Target, a YlxR domain-containing protein from Chloroflexota: MMSPKHIPLRTCVQCRQVKPKRELVRVVRSPQGTVEVDERGKAAGRGAYLCRNRVCWERALAGDRLGHALEIKISATDRERLAEYSCRFPAVEQEPADREKGERAAALAES

Starting nanobody, the binder: DVQLQASGGGSVQAGGSLRLSCVASQNVFWRMLVGWYRQVPGSQRERVALILGSYEEYAGSVEGRFTISRDNAKNSIYLQMNNLKPEDSAVYYCRAIGSGSYWGQGTQVTVSS

The predicted pose of the binder on its target:
């Protein structure tokens, strides 16, 4: 039988980028209404995906996109647990000055 | 690496007000999940209020009486506590989660009848 996909792709709910599923973390609303990380991708419930980087997690927890995708208001307890989980990912550092990346003026022109 | 300094506790009569402050050593509160917690001796530390972006949440026991706020220019968060009750007496702590998980030193709040 024809298999159209060799690499499963998913969309990060926060940044909207399409990435291989393995580069994303599934966050699930359980049938009991808790929001938790689903490491294996097999947990029952409505799911959404986030990139394995801290910026997407920080923005997702500060904004509404994750809760809307899961159709739930994420509880304070679940936000704390999700925030603690996100500490494992590297922060994206946007250094205003870096000797090998050229000058600040060039970086601003690129934006 | 982030240091949090909580202050503003004290003694007050029931019905009174206090304002707690928490200052961070770096300008990081704008992106962190930040909150106030309290602890009575012999009990677990309990969450009082959280703030992250436009999200705010309060424990039911303080809703309508306490307000969390943030001033990013001063690297500070606050807890305005109005209509204080004796059961609000506790050591209050600030916490920030984002680039790590950090706790401030406690500040004592004592509310007398």
């Amino acid at each position: 039988m024809m298999s159209p996909k060799h690499i499963p792709l998913r969309t990060c709910v926060q940044c909207r980028q399409v990435k291989p599923k393995r580069e994303l973390v599934r966050v699930v609303r359980s049938p009991q209404g808790t929001v938790e990380v689903d490491e294996r991708g097999k947990a029952a419930g409505r799911g959404a995906y986030l990139c394995r980087n801290r910026v997407c997690w920080e923005r997702a927890l500060a904004g509404d996109r994750l809760g809307h995708a899961l159709e739930i208001k994420i509880s304070a307890t679940d936000r704390e647990r999700l925030a603690e989980y996100s500490c494992r990912f590297p922060a994206v550092e946007q250094e205003p000055a870096d000797r090998e990346k050229g000058e600040r003026a060039a970086a601003l022109a690129e934006s | 690496d982030v240091q949090l300094q909580a202050s503003g506790g004290g003694s007050v009569q029931a019905g009174g007000s206090l304002r707690l402050s928490c200052v961070a050593s770096q300008n990081v509160f704008w992106r962190m999940l930040v909150g106030w917690y309290r602890q009575v001796p012999g009990s677990q530390r309990e969450r009082v209020a959280l703030i992250l972006g436009s999200y705010e949440e309060y424990a039911g026991s303080v809703e309508g009486r306490f307000t969390i706020s943030r001033d990013n220019a001063k690297n500070s968060i606050y807890l305005q506590m109005n209509n204080l009750k004796p059961e609000d007496s506790a050591v209050y702590y600030c916490r920030a989660i984002g680039s790590g998980s950090y706790w401030g030193q406690g500040t004592q709040v004592t509310v007398s009848s």

The site lay on target helices spanning Arg54 to Ala62 and Ala76 to Cys87, with residues numbered sequentially along each chain rather than by an antibody scheme. Initially, the binder's framework residues Tyr37 and Arg47 engaged target Glu80, its CDR3 residue Arg95 formed a salt bridge with target Glu84, and its CDR2 residue Leu52 rested on target Leu61 and Ala62. All structures and effects on binding described here were computed, and none was checked by experiment. Each variant was made from, and compared with, the best design so far, called the parent.

The first change, L33R, replaced a CDR1 leucine that lay against target Arg79, Glu80 and Ala83. It was predicted to be deleterious, and no reliable pose emerged. A long, charged side chain probably fitted poorly over the small, nonpolar Ala83, despite the glutamate nearby.

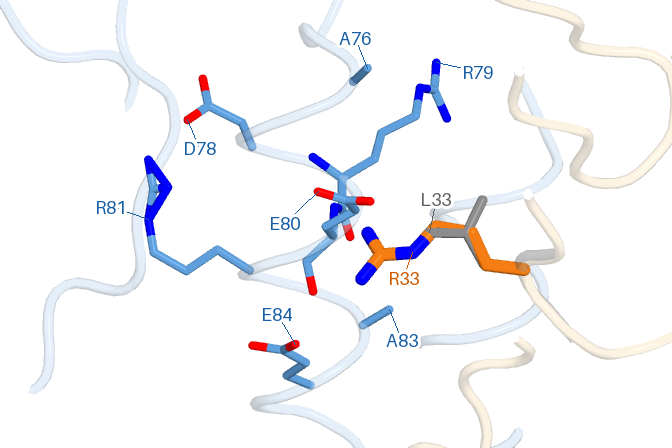
L33R overlaid on the parent's pose near target Arg79, Glu80 and Ala83, with the old side chain gray, the new one orange and target residues blue. These views use one predicted model apiece and draw its polar contacts as dashes; the text counts only contacts that most of the models share.

W30R replaced a CDR1 tryptophan that had no persistent contact with the target. The predicted effect was strongly beneficial, and this variant became the parent. The binder shifted, but its Arg30 found no lasting partner either, so direct contacts did not explain the gain.

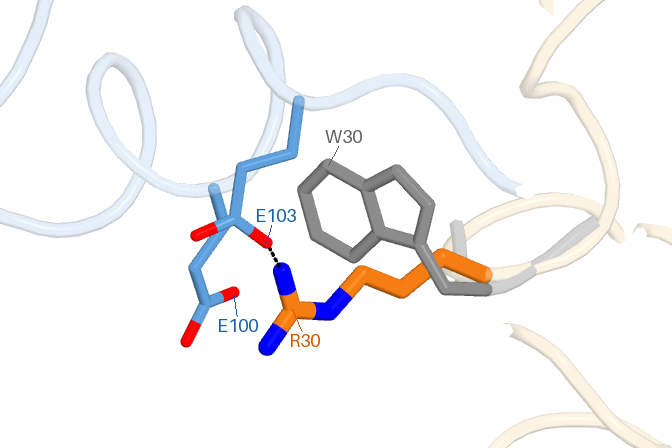
W30R near target Glu100 and Glu103, with the earlier binder overlaid on the variant's pose.

R30Y came with three CDR3 changes: I97L, G98E and S99G. Ile97 had contacted target Ala83 and Glu84, the Gly98 backbone had hydrogen-bonded to target Arg54, and Ser99 had grazed Arg54 and Cys87. The set was predicted to be deleterious. Leu97 added target Cys87, but the backbone bond disappeared, and in the shifted pose binder Arg47 no longer packed against Glu80. No single change could be blamed.

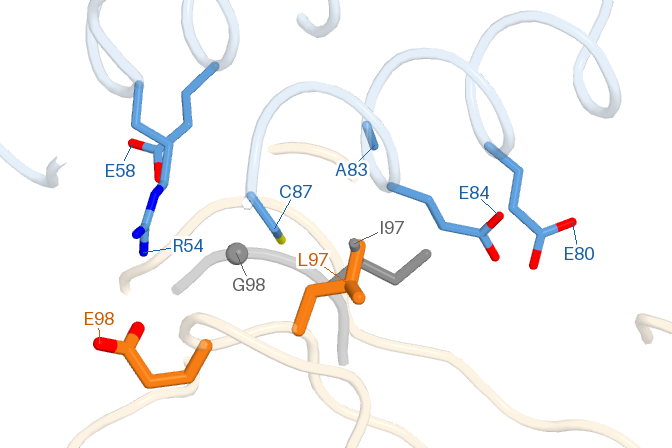
I97L and G98E beside target Arg54, Ala83, Glu84 and Cys87.

Another variant combined R30A, S54H, G98A and G100Y. Besides the bond from Gly98 to target Arg54, the old residues offered only light touches, Ser54 on target Ala62 and Gly100 on target Cys87. Modelling found this deleterious. Neither new ring gained a firm contact, the backbone bond was lost, and binder Tyr37 stopped packing on Glu80. Those losses may have outweighed the new contacts of binder Tyr55 with Ala62 and Arg79.

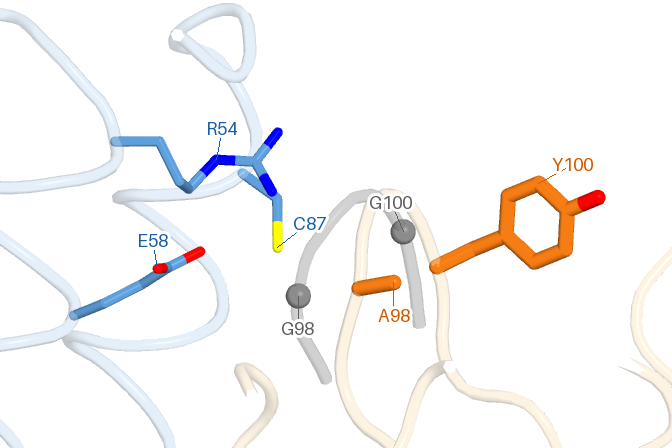
G98A and G100Y with target Arg54, Glu58 and Cys87.

L52I, Y55W, I97V and G98T altered residues that met the target at Leu61 and Ala62, at Arg79, at Ala83 and Glu84, and at Arg54, respectively. Together they were predicted to be deleterious. Trp55 kept Arg79, and Ile52 traded Ala62 for Arg79, while Thr98 lacked the backbone bond. Val97 held only Ala83, suggesting that valine was too short to bridge to Glu84.

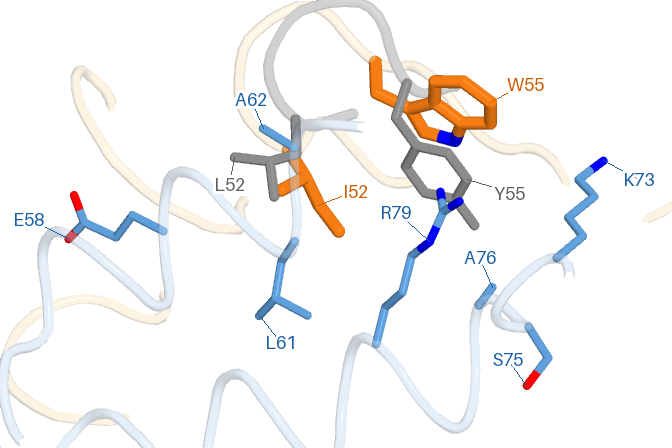
L52I and Y55W near target Leu61, Ala62 and Arg79.

R30S, Y55L, I97V and S99V followed. Of the old residues, Tyr55 had leaned on target Arg79 and Ile97 on target Ala83 and Glu84, while the others contributed little directly. The computed effect was strongly deleterious. Leu55 only brushed the target, Val97 again missed Glu84, and binder Arg47 and Leu50 came away from Ala76. An aromatic ring can lie flat along an arginine, which leucine probably could not imitate.

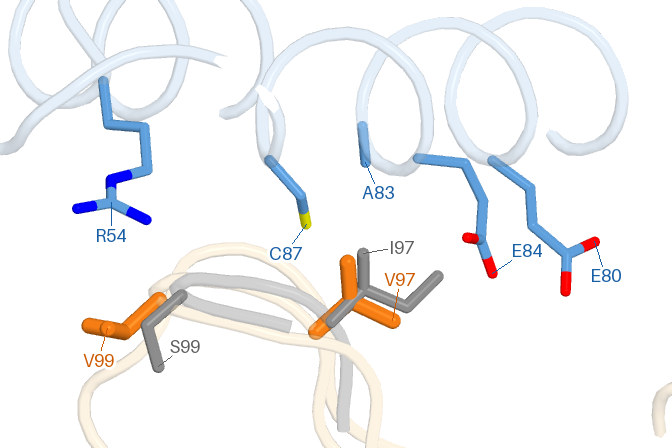
I97V and S99V with target Arg54, Ala83, Glu84 and Cys87.

M32I, L52I and G98N changed one residue in each CDR. Met32 had lacked a stable partner, Leu52 had covered target Leu61 and Ala62, and Gly98 had bonded to target Arg54. This combination was predicted to be beneficial and became the parent. In a shifted pose, Ile32 packed against target Arg54, Glu58 and Ser86, and Ile52 added Glu58. Charged residues have hydrocarbon stems, and covering these with isoleucine plausibly helped. Asn98 lost the backbone bond, which was evidently dispensable here.

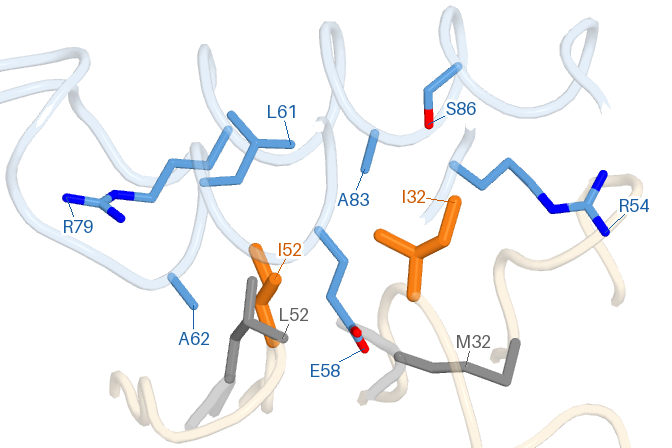
M32I and L52I among target Arg54, Glu58, Leu61, Ala62 and Ser86.

The next variant carried I52Y, Y55N, N98Q and S99W. Ile52 had covered target Glu58, Leu61 and Ala62, Tyr55 had met Ala62 and Arg79, and the CDR3 pair had skimmed Arg54 and Cys87. A strongly deleterious effect was predicted. Tyr52 packed only on Arg79, Asn55 made little contact, and binder Arg31 withdrew from Val55 and Glu58. Trp99 reached target Arg54 and Ala91, apparently too little to offset the disrupted CDR2 packing.

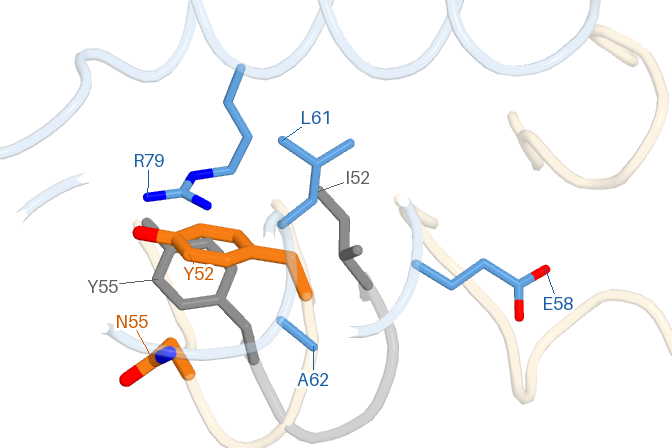
I52Y and Y55N beside target Glu58, Leu61, Ala62 and Arg79.

F29S, G53V and E57D replaced a phenylalanine with no regular partner, a glycine just touching target Glu58 and Ala62, and a glutamate resting on target Ala76. They too were predicted to be strongly deleterious. Val53 packed on Ala62 and Asp57 kept Ala76, but the pose moved and binder Arg31 lost its packing and its salt bridge to Glu58. Added bulk at position 53, or the loss of Phe29 as a loop support, may have been responsible.

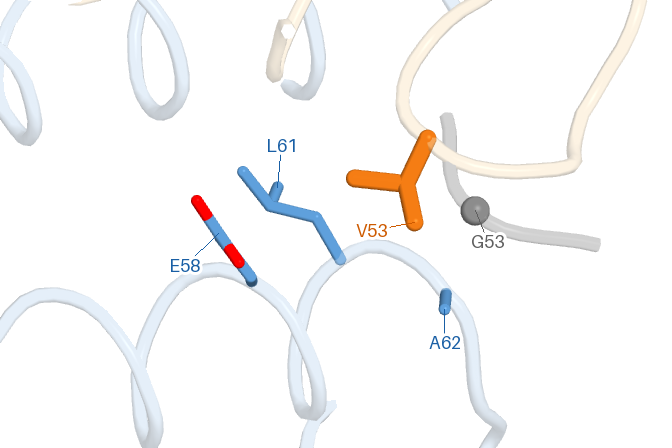
G53V next to target Glu58, Leu61 and Ala62.

R31Y, E57D, I97L and S101D were then made together. Arg31 had packed on target Val55 and formed a salt bridge with Glu58, Glu57 had met Ala76, Ile97 now spanned Ala83, Glu84 and Cys87, and Ser101 had grazed the latter two. The variant was predicted to be beneficial and was carried forward as the parent. Asp57 and Leu97 preserved their contacts, and binder Arg95 gained packing on Glu84. Tyr31 only brushed Glu58, but in this design binder Arg30 formed a salt bridge there, perhaps compensating. Asp101 sat near the like-charged Glu84, so the contacts explained the gain only partly.

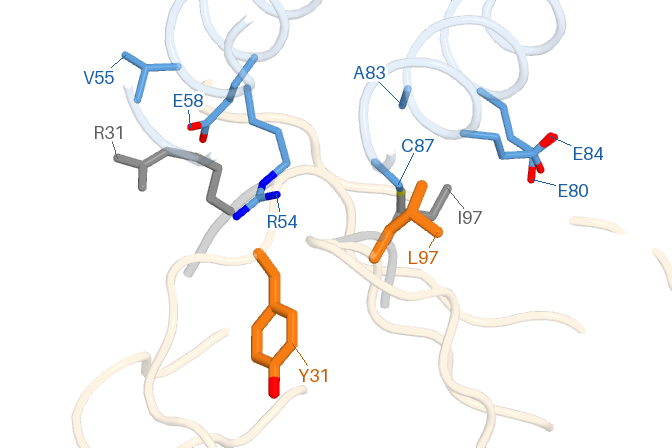
R31Y and I97L with target Val55, Glu58, Ala83, Glu84 and Cys87.

R95N, on its own, replaced the CDR3 arginine that formed salt bridges with target Glu80 and Glu84. The prediction was strongly deleterious, with no dependable pose. The two glutamates lay a helical turn apart, and a short, neutral asparagine presumably could neither span them nor balance their charge.

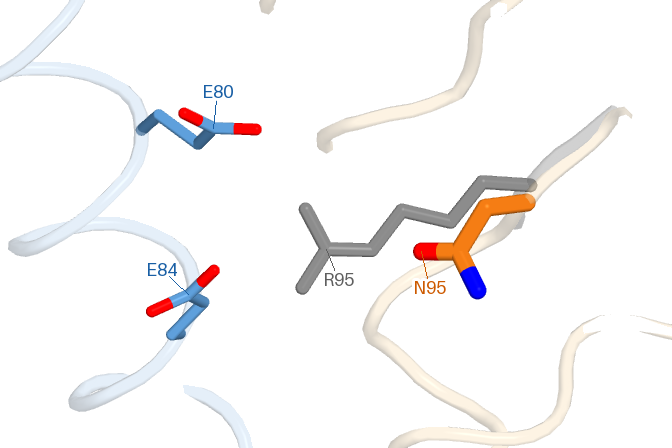
R95N overlaid on the parent's pose beside target Glu80 and Glu84.

R30H, L33R, I52N and S54W came next. Arg30 had paired with target Glu58, Leu33 had covered Glu80 and Ala83, Ile52 had met Glu58, Leu61, Ala62 and Arg79, and Ser54 had skimmed Ala62. This variant was predicted to be strongly deleterious and could not be placed with confidence. L33R had already had that effect on the pose by itself, and a polar residue at position 52 likely compounded it.

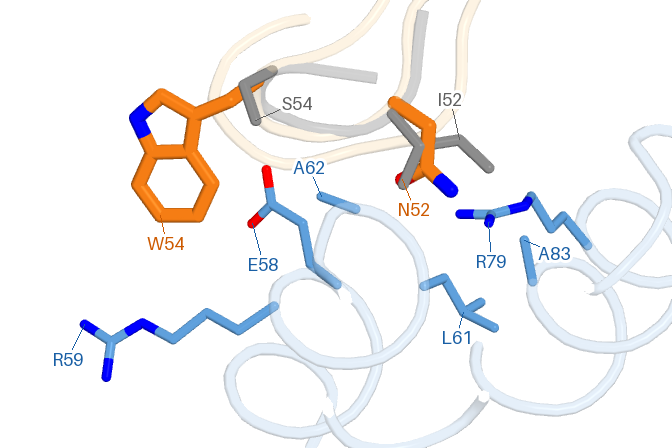
I52N and S54W overlaid on the parent's pose near target Glu58, Leu61, Ala62 and Arg79.

I32S, S54I and L97F altered Ile32, which lay on target Arg54, Glu58 and Ala83, the lightly engaged Ser54, and Leu97, which lay on target Ala83, Glu84 and Cys87. Their computed effect was strongly deleterious. Ser32 retained only a glancing contact, Phe97 missed Ala83, and binder Ile52 left Leu61 and Ala62. A new salt bridge from binder Arg30 to target Glu93 apparently could not replace that hydrophobic packing.

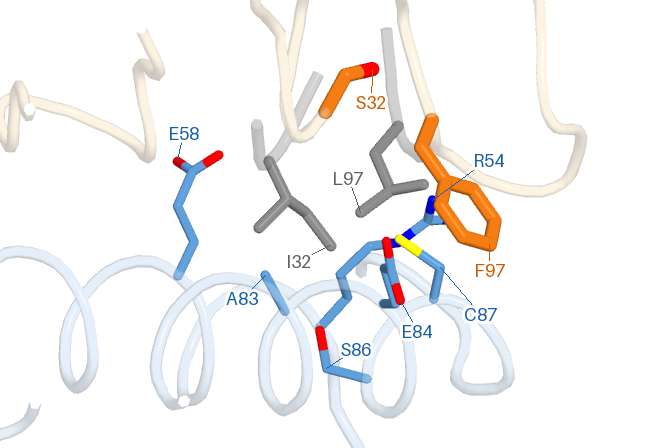
I32S and L97F around target Arg54, Glu58, Ala83, Glu84 and Cys87.

Y31F, L97F and S99Y replaced the same leucine and two peripheral residues, Tyr31 near target Glu58 and Ser99 near target Arg54 and Cys87. The set was predicted to be strongly deleterious. Tyr99 packed on Arg54, but Phe97 again missed Ala83, and binder Leu33 lost it too. A rigid ring at position 97 may have fitted this patch less well than a branched aliphatic chain.

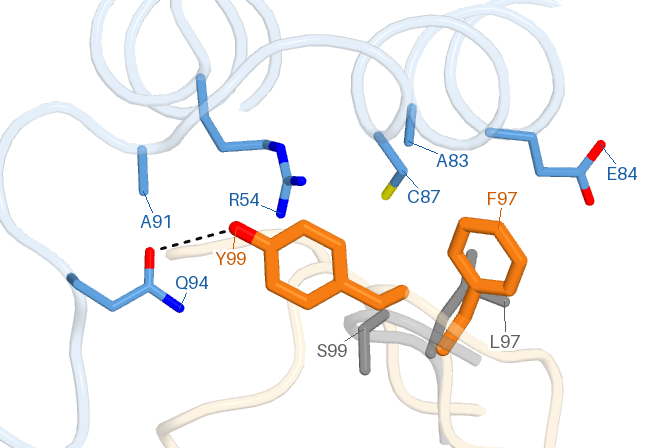
L97F and S99Y near target Arg54, Ala83, Glu84 and Cys87, with the parent overlaid on the variant's pose.

In S54F, Y55Q and N98Q, the main contact at stake was that of Tyr55 with target Ala62 and Arg79, since Ser54 and Asn98 touched the target only lightly. Modelling rated the combination strongly deleterious. Gln55 and the Gln98 backbone formed hydrogen bonds to target Arg79 and Arg54, respectively, and Phe54 met Ala62. However, binder Ile52 moved from Glu58 and Ala62 toward Glu80, and binder Arg47 lost Ala76. Exposed hydrogen bonds compete with water and may have been a poor exchange for that fit.

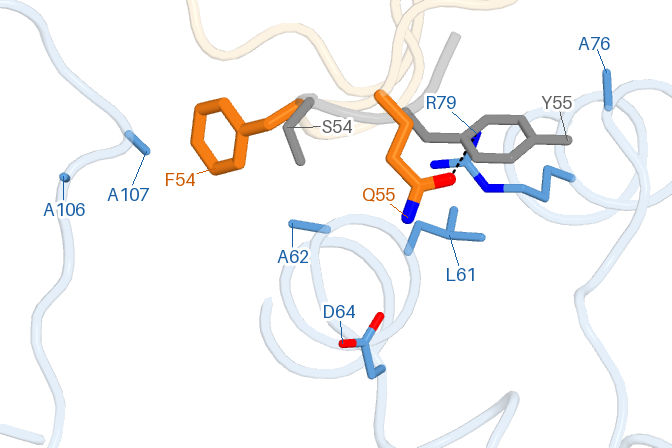
S54F and Y55Q near target Leu61, Ala62 and Arg79.

S99G alone removed a side chain that grazed target Arg54 and Cys87. It was predicted to be neutral, and the parent was retained. Gly99 touched the same residues just as lightly, suggesting that the serine hydroxyl contributed little. Binder Asp101 no longer sat close to Glu84, without evident benefit.

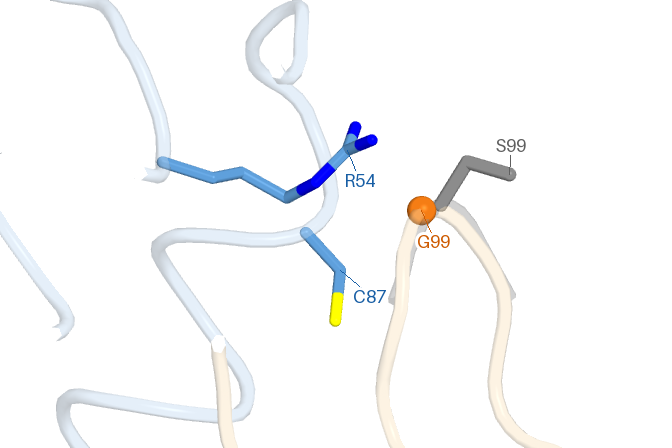
S99G beside target Arg54 and Cys87.

I32L, G53F, S99D and G100R changed the isoleucine on target Arg54, Glu58 and Ala83, along with three residues in marginal contact. The predicted effect was deleterious. Leu32 lost Arg54, and neither new charge found a firm partner. Phe53 packed on Glu58 and Ala62 while binder Ile52 lost both, suggesting that the ring displaced its neighbour.

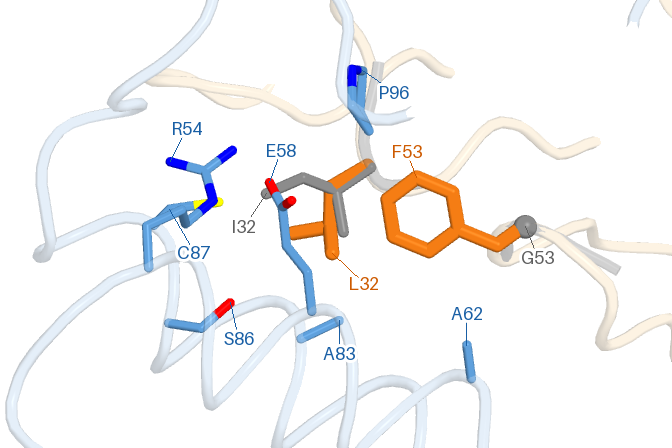
I32L and G53F near target Arg54, Glu58, Ala62 and Ala83, with the parent overlaid on the variant's pose.

Y55S, L97I and G100D replaced the tyrosine on target Ala62 and Arg79, the leucine on Ala83, Glu84 and Cys87, and a glycine at the edge of Cys87. This was predicted to be strongly deleterious. Ile97 kept the leucine's contacts, but Ser55 scarcely reached Arg79, and binder Ile52 and Arg47 both lost packing. Removing the tyrosine ring was the likeliest cause, though it was not isolated.

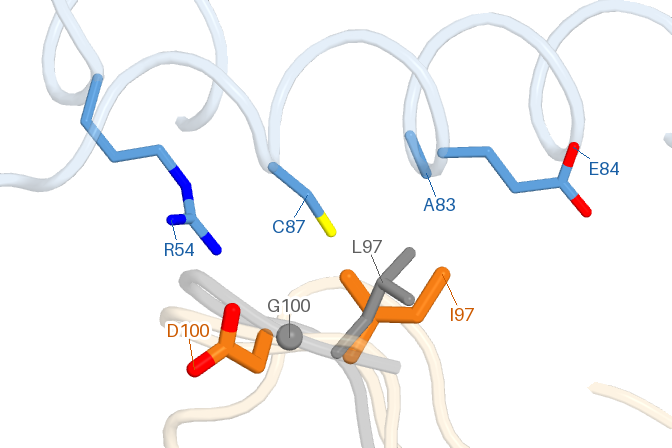
L97I and G100D with target Arg54, Ala83, Glu84 and Cys87.

The best design overall carried W30R, R31Y, M32I, L52I, E57D, I97L, G98N and S101D. It had a confidently modelled interface and was predicted to bind far better than the starting nanobody.

Final sequence: DVQLQASGGGSVQAGGSLRLSCVASQNVFRYILVGWYRQVPGSQRERVALIIGSYEDYAGSVEGRFTISRDNAKNSIYLQMNNLKPEDSAVYYCRALNSGDYWGQGTQVTVSS

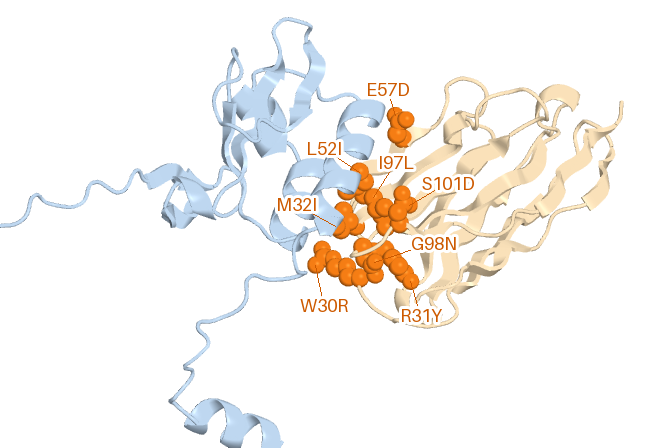
The final complex, with the target pale blue, the binder pale orange and side chains that differ from the start as orange spheres.

For this target, the predictions favored polar anchors surrounded by close aliphatic packing. Binder Arg95 bridged target Glu80 and Glu84, while framework Tyr37 and Arg47, never varied, also held Glu80. Binder Leu33 and a leucine or isoleucine at 97 covered target Ala83. Isoleucines at 32 and 52 suited the surface formed by target Arg54, Glu58, Leu61 and Ala62, with binder Tyr55 against Ala62 and Arg79. Arginine was favored at binder position 30, although its predicted benefit preceded its salt bridge to target Glu58.

The predictions most directly disfavored arginine at binder position 33 and asparagine at 95. With less certainty, because these changes came in groups, they argued against replacing Tyr55, placing valine or phenylalanine at 97, putting polar residues at 32 or 52, and adding bulk at 53 or 54. Position 99 tolerated glycine, but new contacts at the rim never rescued a variant that had disturbed the central packing.